Interviewer: What stands out most at this site?

Designer: A histidine on the target, one of three that gather in the groove where the binder sits. The target is a DinB superfamily protein from Bacteroidota, a family whose members often use such histidines to hold a metal. The starting binder, a small helical protein, points an aspartate at all three. Around them lie arginines and a broad aromatic patch. Every structure and every outcome discussed here, binding effects included, is a computational prediction and not an experimental finding.

Interviewer: Which sequences do we start from?

Designer: The target comes first, then the binder. The binder is the first parent sequence, meaning the best design so far.

Target sequence: MDNFFAELFERELLKLKDELNKFKDENNIWQAAAGITNTAGTLTLHLLGNLNFTIGTQLGQTGYVRNREQEFSLTGVPRETLVADIEKTIEVIRFSFETVDRARLDEPYTLDFVGPKSTGWYLTFFYGHFTYHMGQINYLRRILEAD

Starting binder: GKEELEAEIEELLKIVFALQAEIAKQGPQPEVGRETRARVAQLEVAYGMAKMDDPLEEAIELLKQLIVAQRELLQMLEEASN

Folding the sequences together gives this model.
């Protein structure tokens, strides 16, 4: 196993797809819970924009141009579109990690917003960020669809 | 506005990076300031999360806390070297 991270990100994206498909009422993907600003749909767009930029652009050279403002302003994107975008992001993950071997993980990452750190450090950080929001999406679904 | 907050973040990061370099110059002293070192690492992650997700004002507050913790760690390391 030359690159553990590709497996981890693909697993999380498959979990996100499964989570969205568990919504009994598709409209709840775009509903806020009391006291919560972001919806499951917004968080999904945020997570996909994040990985397409931090992995796609940075490691895979995909040319993806992030629009973070749009991630938080779009609403009502159909579930099937979100699911298709998740599947496209899985392909971006697979492609982007084709040239990322173990030695690359010890090299400086291309972004330094938390300071100069290794690629492995930033990939770990982005994985934690993804999992954090996965927990939020799971709880939003359970709260909004509680009987 | 946003441009002023981003500029403040860049100035605070210059301080953070300088302190990272000064701490690194103290050499490997893993037992000195162990709790403060863990606090520094925690604040780095918290800042990163806030920069990605939260209003820039929160990211700025976390950078200020990071600088305080880094200065405390550097002081402990310098004192242990004497």
């Amino acid at each position: 196993m030359d690159n553990f991270f590709a497996e981890l990100f693909e697993r999380e994206l498959l979990k996100l797809k499964d989570e969205l498909n568990k919504f009994k009422d598709e409209n709840n993907i775009w509903q806020a819970a009391a006291g919560i600003t972001n919806t499951a749909g917004t968080l999904t767009l945020h997570l996909l924009g994040n990985l397409n930029f931090t992995i796609g652009t940075q490691l895979g050279q995909t040319g993806y141009v992030r629009n973070r403002e749009q991630e938080f302003s779009l609403t009502g994107v159909p579930r099937e579109t979100l699911v298709a975008d998740i599947e496209k992001t899985i392909e971006v993950i697979r492609f982007s990690f084709e040239t990322v071997d173990r030695a690359r993980l010890d090299e400086p990452y291309t972004l330094d917003f938390v300071g100069p750190k290794s690629t492995g450090w930033y990939l770990t950080f982005f994985y934690g960020h993804f999992t954090y929001h996965m927990g939020q999406i799971n709880y939003l679904r359970r709260i909004l669809e509680a009987d | 506005g946003k441009e002023e907050l981003e500029a403040e973040i860049e100035e605070l990061l210059k301080i953070v990076f300088a302190l990272q370099a000064e701490i690194a110059k103290q050499g490997p002293q893993p037992e000195v300031g162990r709790e403060t070192r863990a606090r520094v690492a925690q604040l780095e992650v918290a800042y990163g999360m806030a920069k990605m997700d939260d209003p820039l004002e929160e990211a700025i507050e976390l950078l200020k806390q990071l600088i305080v913790a880094q200065r405390e760690l550097l002081q402990m390391l310098e004192e242990a070297s004497n």

Interviewer: Take p.Gly48Asn/p.Met52His first. What is the expected effect on binding?

Designer: Expected to diminish it, by a wide margin, so the parent sequence stays as it was. Both positions are on the binder's second helix. Gly48 just grazes the target's Phe113, Val114 and Phe125. Met52 lies against Phe113, Phe125, Phe126 and His129, while its backbone hydrogen-bonds to Arg68. With both mutations the model no longer settles on a placement, so no new contacts can be read. Two polar side chains probably suit this greasy patch poorly, but the pair can't be separated here.

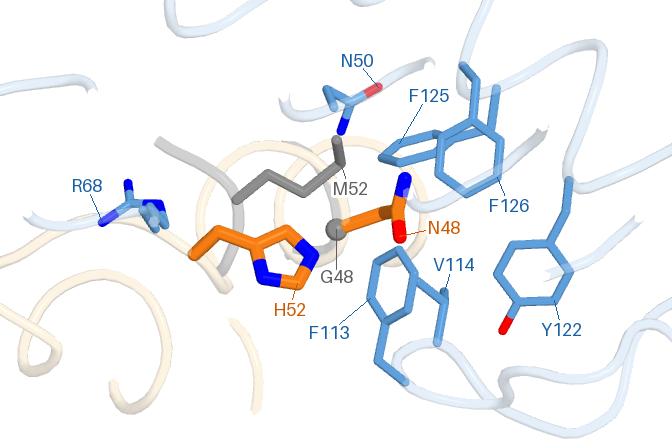
The old (gray) and new (orange) side chains of p.Gly48Asn/p.Met52His, laid onto the earlier pose beside target residues (blue) including Phe113, Val114 and Phe125. These views use one predicted model apiece and draw its polar contacts as dashes; the text goes by what most predictions agree on, which may be fewer bonds.

Interviewer: How does p.Met52His fare alone, compared with the parent sequence?

Designer: It is predicted to fare far worse, and it isn't kept. Once again the binder has no dependable placement. This design isolates position 52: histidine there is enough to upset the prediction, whatever asparagine does at 48. A likely reason is that histidine is more polar than methionine, which had been resting on three phenylalanines of the target.

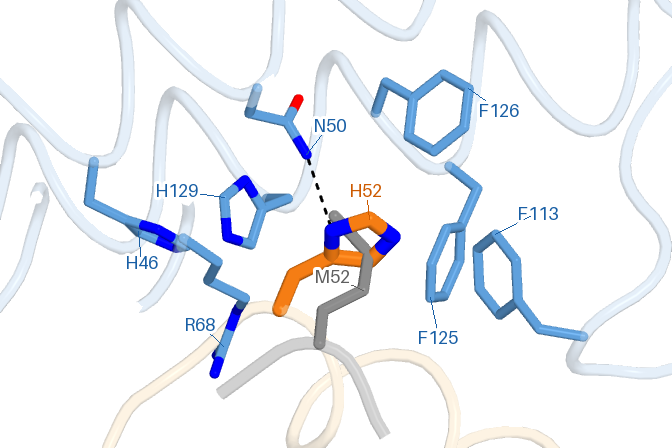
p.Met52His is shown near the target's His46, Asn50, Arg68, Phe113, Phe125, Phe126 and His129.

Interviewer: Does p.Phe17His/p.Met52Glu/p.Ser81Asn do anything to binding?

Designer: Yes, it is predicted to weaken it greatly, and the parent sequence is unchanged. Phe17, on the first helix, rests against the target's Gly115 and Pro116. Met52 has the aromatic contacts already described, and Ser81, on the third helix, has no lasting contact. The model finds no reliable pose for the triple variant. Losing greasy surface at 17 and 52 may contribute, but nothing here says which mutation matters most.

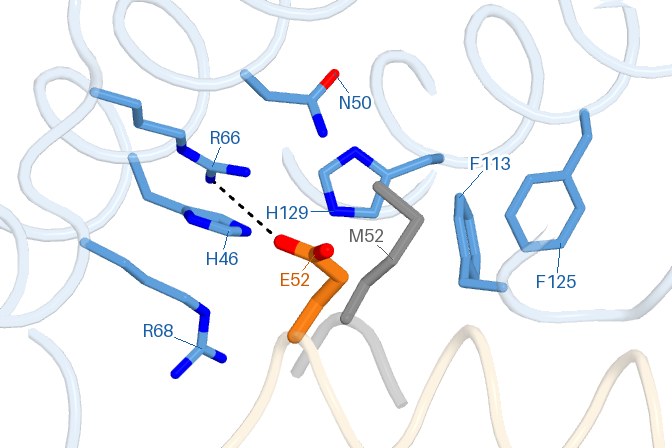
p.Met52Glu is shown near the target's His46, Asn50, Arg66, Arg68, Phe113, Phe125 and His129.

Interviewer: I need a short answer on p.Lys51Tyr/p.Met52Glu/p.Leu56Pro. What is the expected effect?

Designer: Expected to enhance binding, so all three mutations carry forward. Lys51 had no lasting contact, and Tyr51 now lies against the target's Phe113. Glu52 gives up most of methionine's aromatic contacts. In return it pairs with the oppositely charged Arg66, hydrogen-bonds to Asn50, and rests against His46 and His129. Its backbone keeps the bond to Arg68, and the backbone of Asp53 gains one there too. Position 56, on the third helix, touches nothing before or after. The new charge pairing is a plausible reason, though the three changes came together. Glu52 also featured in the previous design, so its value seems to depend on its company.

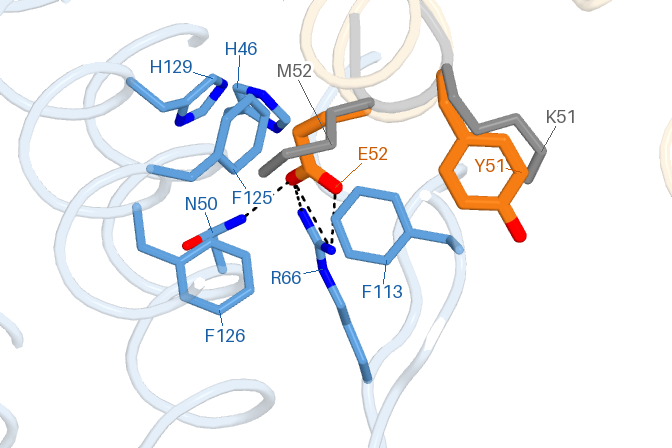
p.Lys51Tyr/p.Met52Glu is shown near the target's His46, Asn50, Arg66, Phe113, Phe125, Phe126 and His129.

Interviewer: How does p.Arg37Gln compare with this new parent sequence?

Designer: It is predicted to fare worse, and it is dropped. Arg37 is on the second helix but away from the target, and neither arginine nor glutamine makes a lasting contact. The mutation removes a positive charge, yet the contacts don't explain the result.

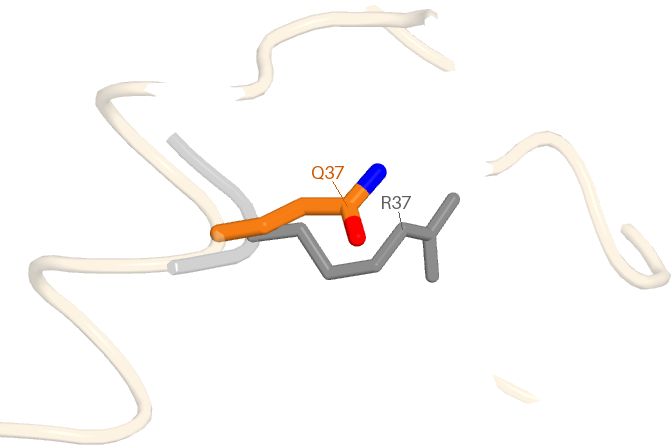
p.Arg37Gln is shown at a position with no target residue close enough to draw.

Interviewer: Does p.Glu6Lys/p.Leu62Ala/p.Gln75Ala change binding at all?

Designer: Yes, the prediction is weaker binding, and the parent sequence stays. Glu6 is on the first helix, Leu62 and Gln75 on the third, and none of them meets the target in either version. The cause may lie within the binder itself, but the contacts can't show that or single out one mutation.

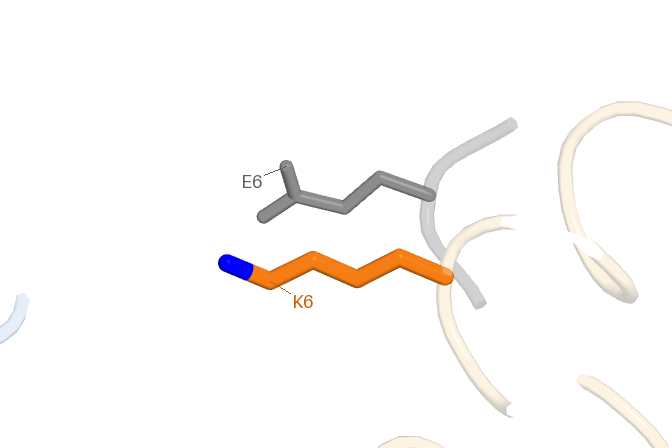
p.Glu6Lys is shown on the first helix, with no target residue close enough to draw.

Interviewer: What is the expected effect of p.Tyr51Asn?

Designer: Expected to diminish binding severely, so Tyr51 remains. In the parent sequence this tyrosine lies against the target's Phe113. With asparagine the model has no trustworthy pose. Because this is a single mutation, the loss belongs to position 51. Asparagine is smaller and not aromatic, so it probably makes a poor partner for a phenylalanine.

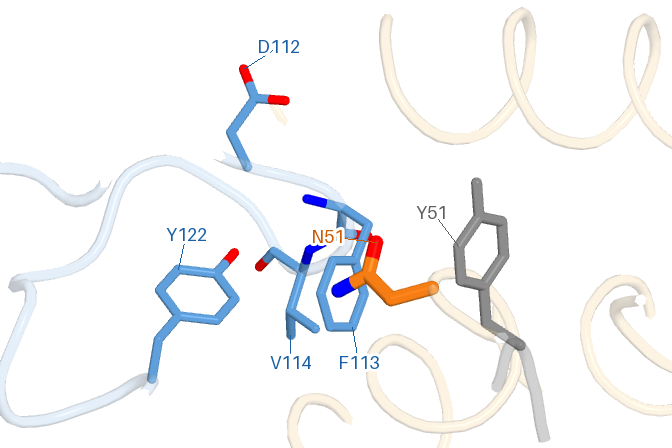
p.Tyr51Asn is laid onto the earlier pose near the target's Asp112, Phe113, Val114 and Tyr122.

Interviewer: And p.Lys25Ala/p.Pro55Gln, against the parent sequence?

Designer: It is predicted to fare better, and both mutations are carried forward. Position 25 is on the first helix and position 55 in a loop, and neither touches the target before or after. Elsewhere there is a small rearrangement: Glu52 now pairs with the target's Arg68 as well, while the backbone of Asp53 loses its bond to that arginine. That exchange hardly accounts for the gain, and neither mutation can claim it alone.

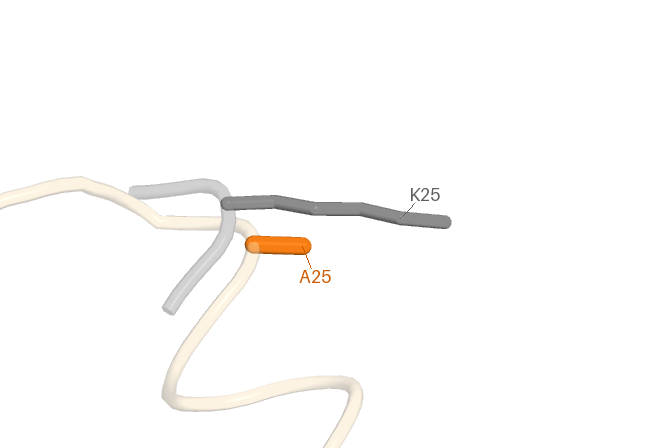
p.Lys25Ala is shown on the first helix, with no target residue close enough to draw.

Interviewer: Does p.Phe17His/p.Leu62Ala do anything to binding?

Designer: Yes, it is predicted to weaken it, and the parent sequence holds. Phe17 rests against the target's Gly115, and His17 does the same, so the listed contacts look alike. Position 62 still has no contact with the target. Histidine is more polar than phenylalanine, which may cost something here, but alanine at 62 could equally be responsible.

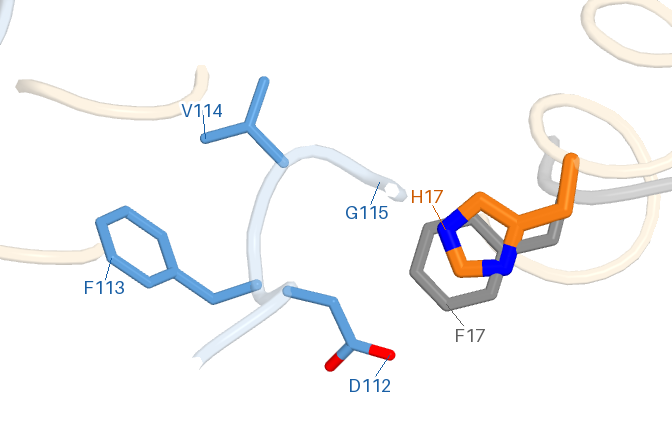
p.Phe17His is shown near the target's Asp112, Phe113, Val114 and Gly115.

Interviewer: What effect is expected from p.Leu13Ala?

Designer: Expected to enhance binding, so Ala13 joins the parent sequence. Leu13, on the first helix, only brushes the target's Phe113, and alanine doesn't reach it. Meanwhile Phe17, one turn along the same helix, gains contact with Phe113 and Val114. The smaller side chain may let the phenylalanine settle closer. As the only mutation here, it gets the credit for the predicted gain.

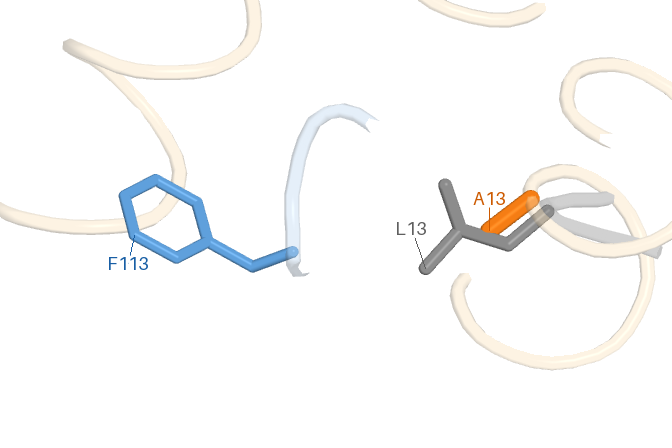
p.Leu13Ala is shown near the target's Phe113.

Interviewer: How does p.Tyr47Leu/p.Tyr51Asp fare against the parent sequence?

Designer: It is predicted to fare far worse, and neither mutation is kept. Both tyrosines are on the second helix. Tyr47 lightly touches the target's Phe113 and Val114. Tyr51 lies against Phe113, and its backbone bonds to Arg68. The double variant has no pose to rely on. Aspartate, like asparagine earlier, takes the aromatic ring away from position 51, which is probably part of the problem. Leucine's share at 47 is unknown.

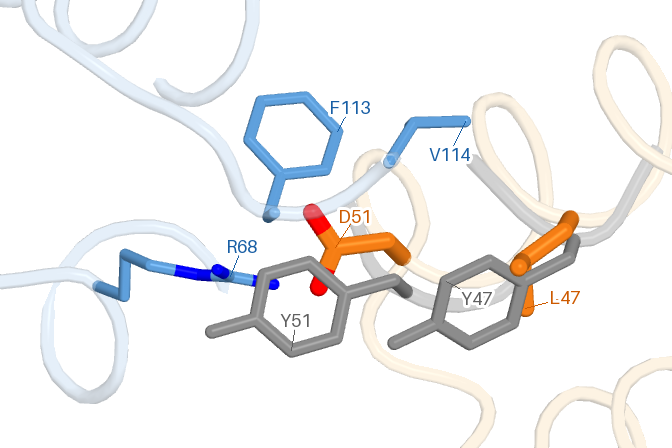
p.Tyr47Leu/p.Tyr51Asp is laid onto the earlier pose near the target's Arg68, Phe113 and Val114.

Interviewer: Does p.Tyr47Gln/p.Asp53Ala affect binding?

Designer: Yes, it is predicted to weaken it drastically, and the parent sequence is retained. Asp53, near the end of the second helix, is the aspartate I mentioned at the outset: it hydrogen-bonds to the target's His46, His129 and His133. Alanine's side chain can't form those bonds, which is a likely reason the model loses its placement. Tyr47 changes in the same design, though, so the blame can't be assigned cleanly.

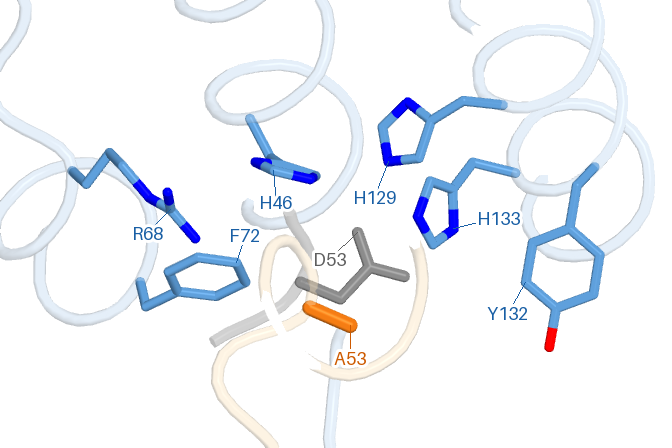
p.Asp53Ala is laid onto the earlier pose near the target's His46, Arg68, Phe72, His129, Tyr132 and His133.

Interviewer: For p.Gly48Ile/p.Asp54Arg, what is the expected effect?

Designer: Expected to diminish binding heavily, so both are discarded. Gly48 still skims the target's Phe113, Val114 and Phe125. Asp54, in the loop after the second helix, lightly meets Arg68 and Phe72. The variant gets no dependable pose. Isoleucine adds bulk where there was none, and Arg54 brings a positive charge towards Arg68. Either could plausibly hurt, and this design doesn't separate them.

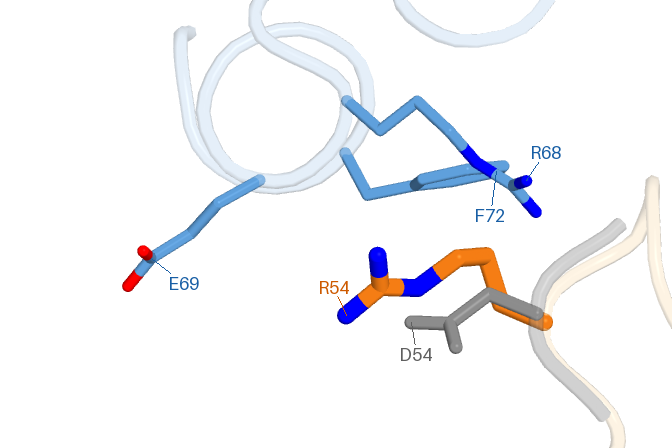
p.Asp54Arg is laid onto the earlier pose near the target's Arg68, Glu69 and Phe72.

Interviewer: How does p.Asp53His compare with the parent sequence?

Designer: It is predicted to fare far worse, and Asp53 stays. This time position 53 changes alone, so the loss can be pinned there. Aspartate's bonds to the three target histidines give way to a model with no settled placement. A fourth histidine lacks the negative charge that probably suits this cluster.

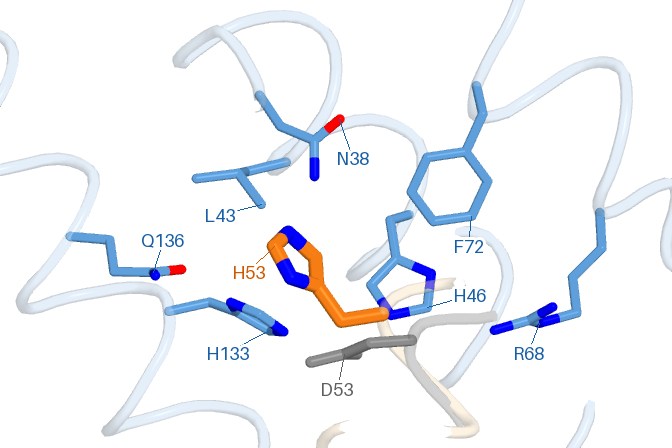
p.Asp53His is shown near the target's Asn38, Leu43, His46, Arg68, Phe72, His133 and Gln136.

Interviewer: Does p.Ala13Leu/p.Ala25Lys/p.Leu63Ala do anything to binding?

Designer: Yes, weaker binding is predicted, and the parent sequence is untouched. The first two mutations restore starting residues, and the third alters a third-helix position that doesn't meet the target. Leu13 brushes the target's Phe113 again, and Phe17 loses its contacts with Phe113 and Val114. That mirrors the earlier change at 13 and fits the idea that a small residue there helps Phe17, though three mutations share the result.

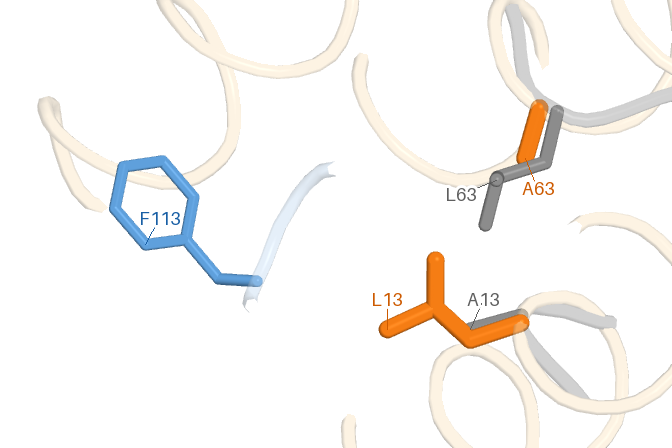
p.Ala13Leu/p.Leu63Ala is shown, with the target's Phe113 nearby.

Interviewer: What is the expected effect of p.Gly48Leu?

Designer: Expected to diminish binding by a wide margin, so Gly48 remains. Oddly, the contacts increase: Leu48 lies against the target's Phe113, Tyr122 and Phe125, Val45 reaches Trp121, and Tyr47 leans on Val114. The contact list therefore doesn't explain the loss. Perhaps leucine's bulk strains the close fit that glycine allows. More contact isn't automatically better predicted binding.

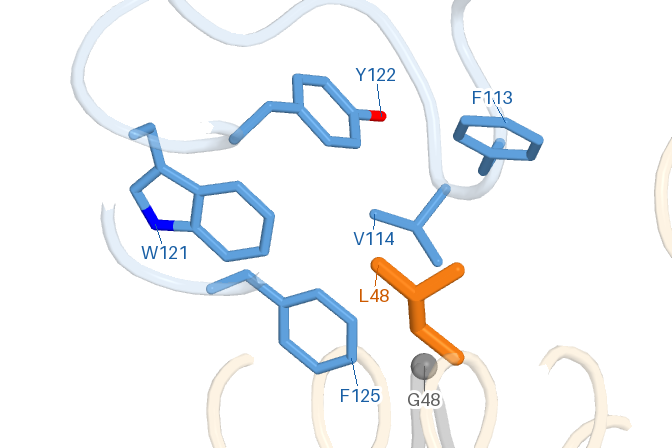
p.Gly48Leu is shown near the target's Phe113, Val114, Trp121, Tyr122 and Phe125.

Interviewer: How does p.Glu52Phe/p.Asp54Ala fare?

Designer: It is predicted to fare worse, and the parent sequence stands. Phe52 gains the target's Phe113, Phe125 and Phe126 and still touches His129, with its backbone bond to Arg68 intact. It gives up the charge pairing with Arg66, however, and the contact with His46. Ala54 keeps a faint touch on Arg68 but loses Phe72. The lost charge pairing may outweigh the aromatic gain, though the change at 54 may also count.

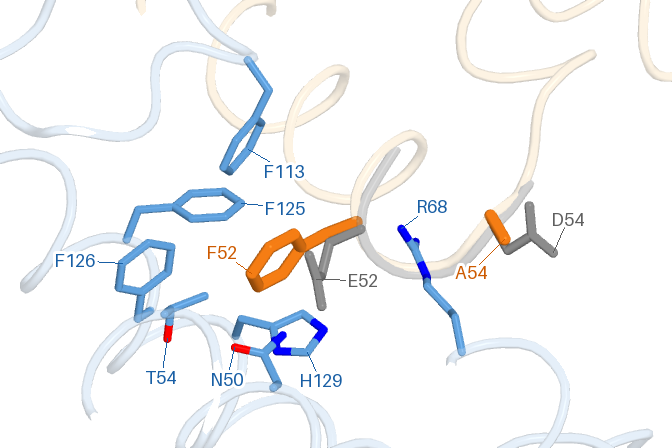
p.Glu52Phe/p.Asp54Ala is shown near the target's Asn50, Thr54, Arg68, Phe113, Phe125, Phe126 and His129.

Interviewer: And does p.Glu52Arg change binding?

Designer: Yes, it is predicted to weaken it very strongly, and Glu52 is kept. The mutation stands alone and reverses the charge. Glutamate pairs with the target's Arg66, and an arginine would probably be repelled by it and by nearby Arg68. The model finds no firm pose.

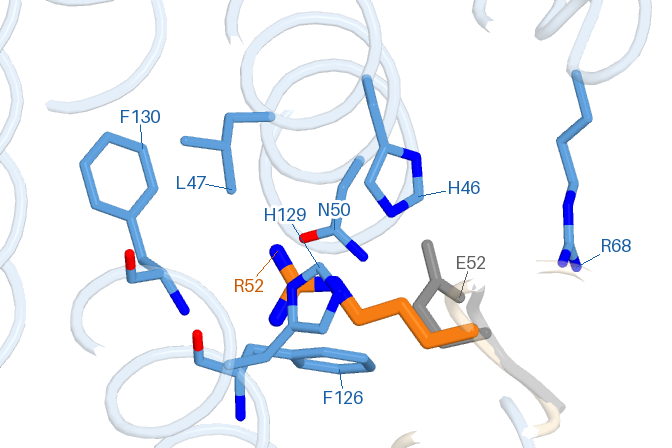
p.Glu52Arg is laid onto the earlier pose near the target's His46, Leu47, Asn50, Arg68, Phe126, His129 and Phe130.

Interviewer: Which sequence is the best overall, then?

Designer: The parent sequence that gained Ala13. It also carries Ala25, Tyr51, Glu52, Gln55 and Pro56, and it is predicted to bind far better than the starting binder.

Final binder: GKEELEAEIEELAKIVFALQAEIAAQGPQPEVGRETRARVAQLEVAYGMAYEDDQPEEAIELLKQLIVAQRELLQMLEEASN

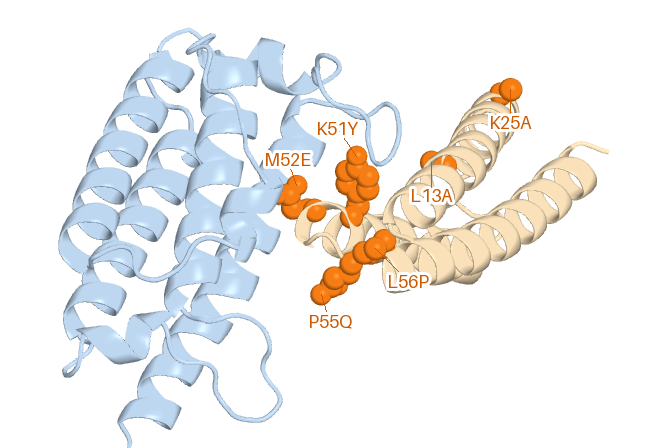
The whole final complex has the target in pale blue, the binder in pale orange, and the side chains that differ from the start as orange spheres.

Interviewer: What does this target want from a binder?

Designer: The predictions favor a second helix that carries most of the interface. At 53 they favor aspartate, facing the target's three histidines: histidine alone fares far worse there, and so does alanine in company. At 52 they favor an acid near Arg66 and Arg68. Histidine and arginine each do badly alone, and phenylalanine does worse alongside another change. Glutamate's own gain was never isolated. At 51 they favor an aromatic residue against Phe113, since asparagine alone is predicted to be very costly.

Interviewer: And around those positions?

Designer: Keep glycine at 48. Leucine alone is predicted to hurt badly, while asparagine and isoleucine were only tried in company. On the first helix, a small residue at 13 seems to help Phe17 reach Phe113 and Val114. Histidine at 17 appears only in weaker designs, never alone. Val45 and Met49 offer greasy surface to Phe125, with Met49 also meeting His129 and Tyr132. Glu44 pairs with Lys117, and Gln20's side chain bonds to the backbone of Val114. Those four were never varied, so their value is inferred from contacts alone.

Interviewer: What should a designer avoid?

Designer: The predictions argue against positive charge facing the two arginines, bulk at 48, and loss of the aspartate at 53. They also advise caution away from the interface: Arg37 touches nothing, yet replacing it with glutamine is predicted to weaken binding. Tyr47 remains an open question, because it only ever changed together with 51 or 53.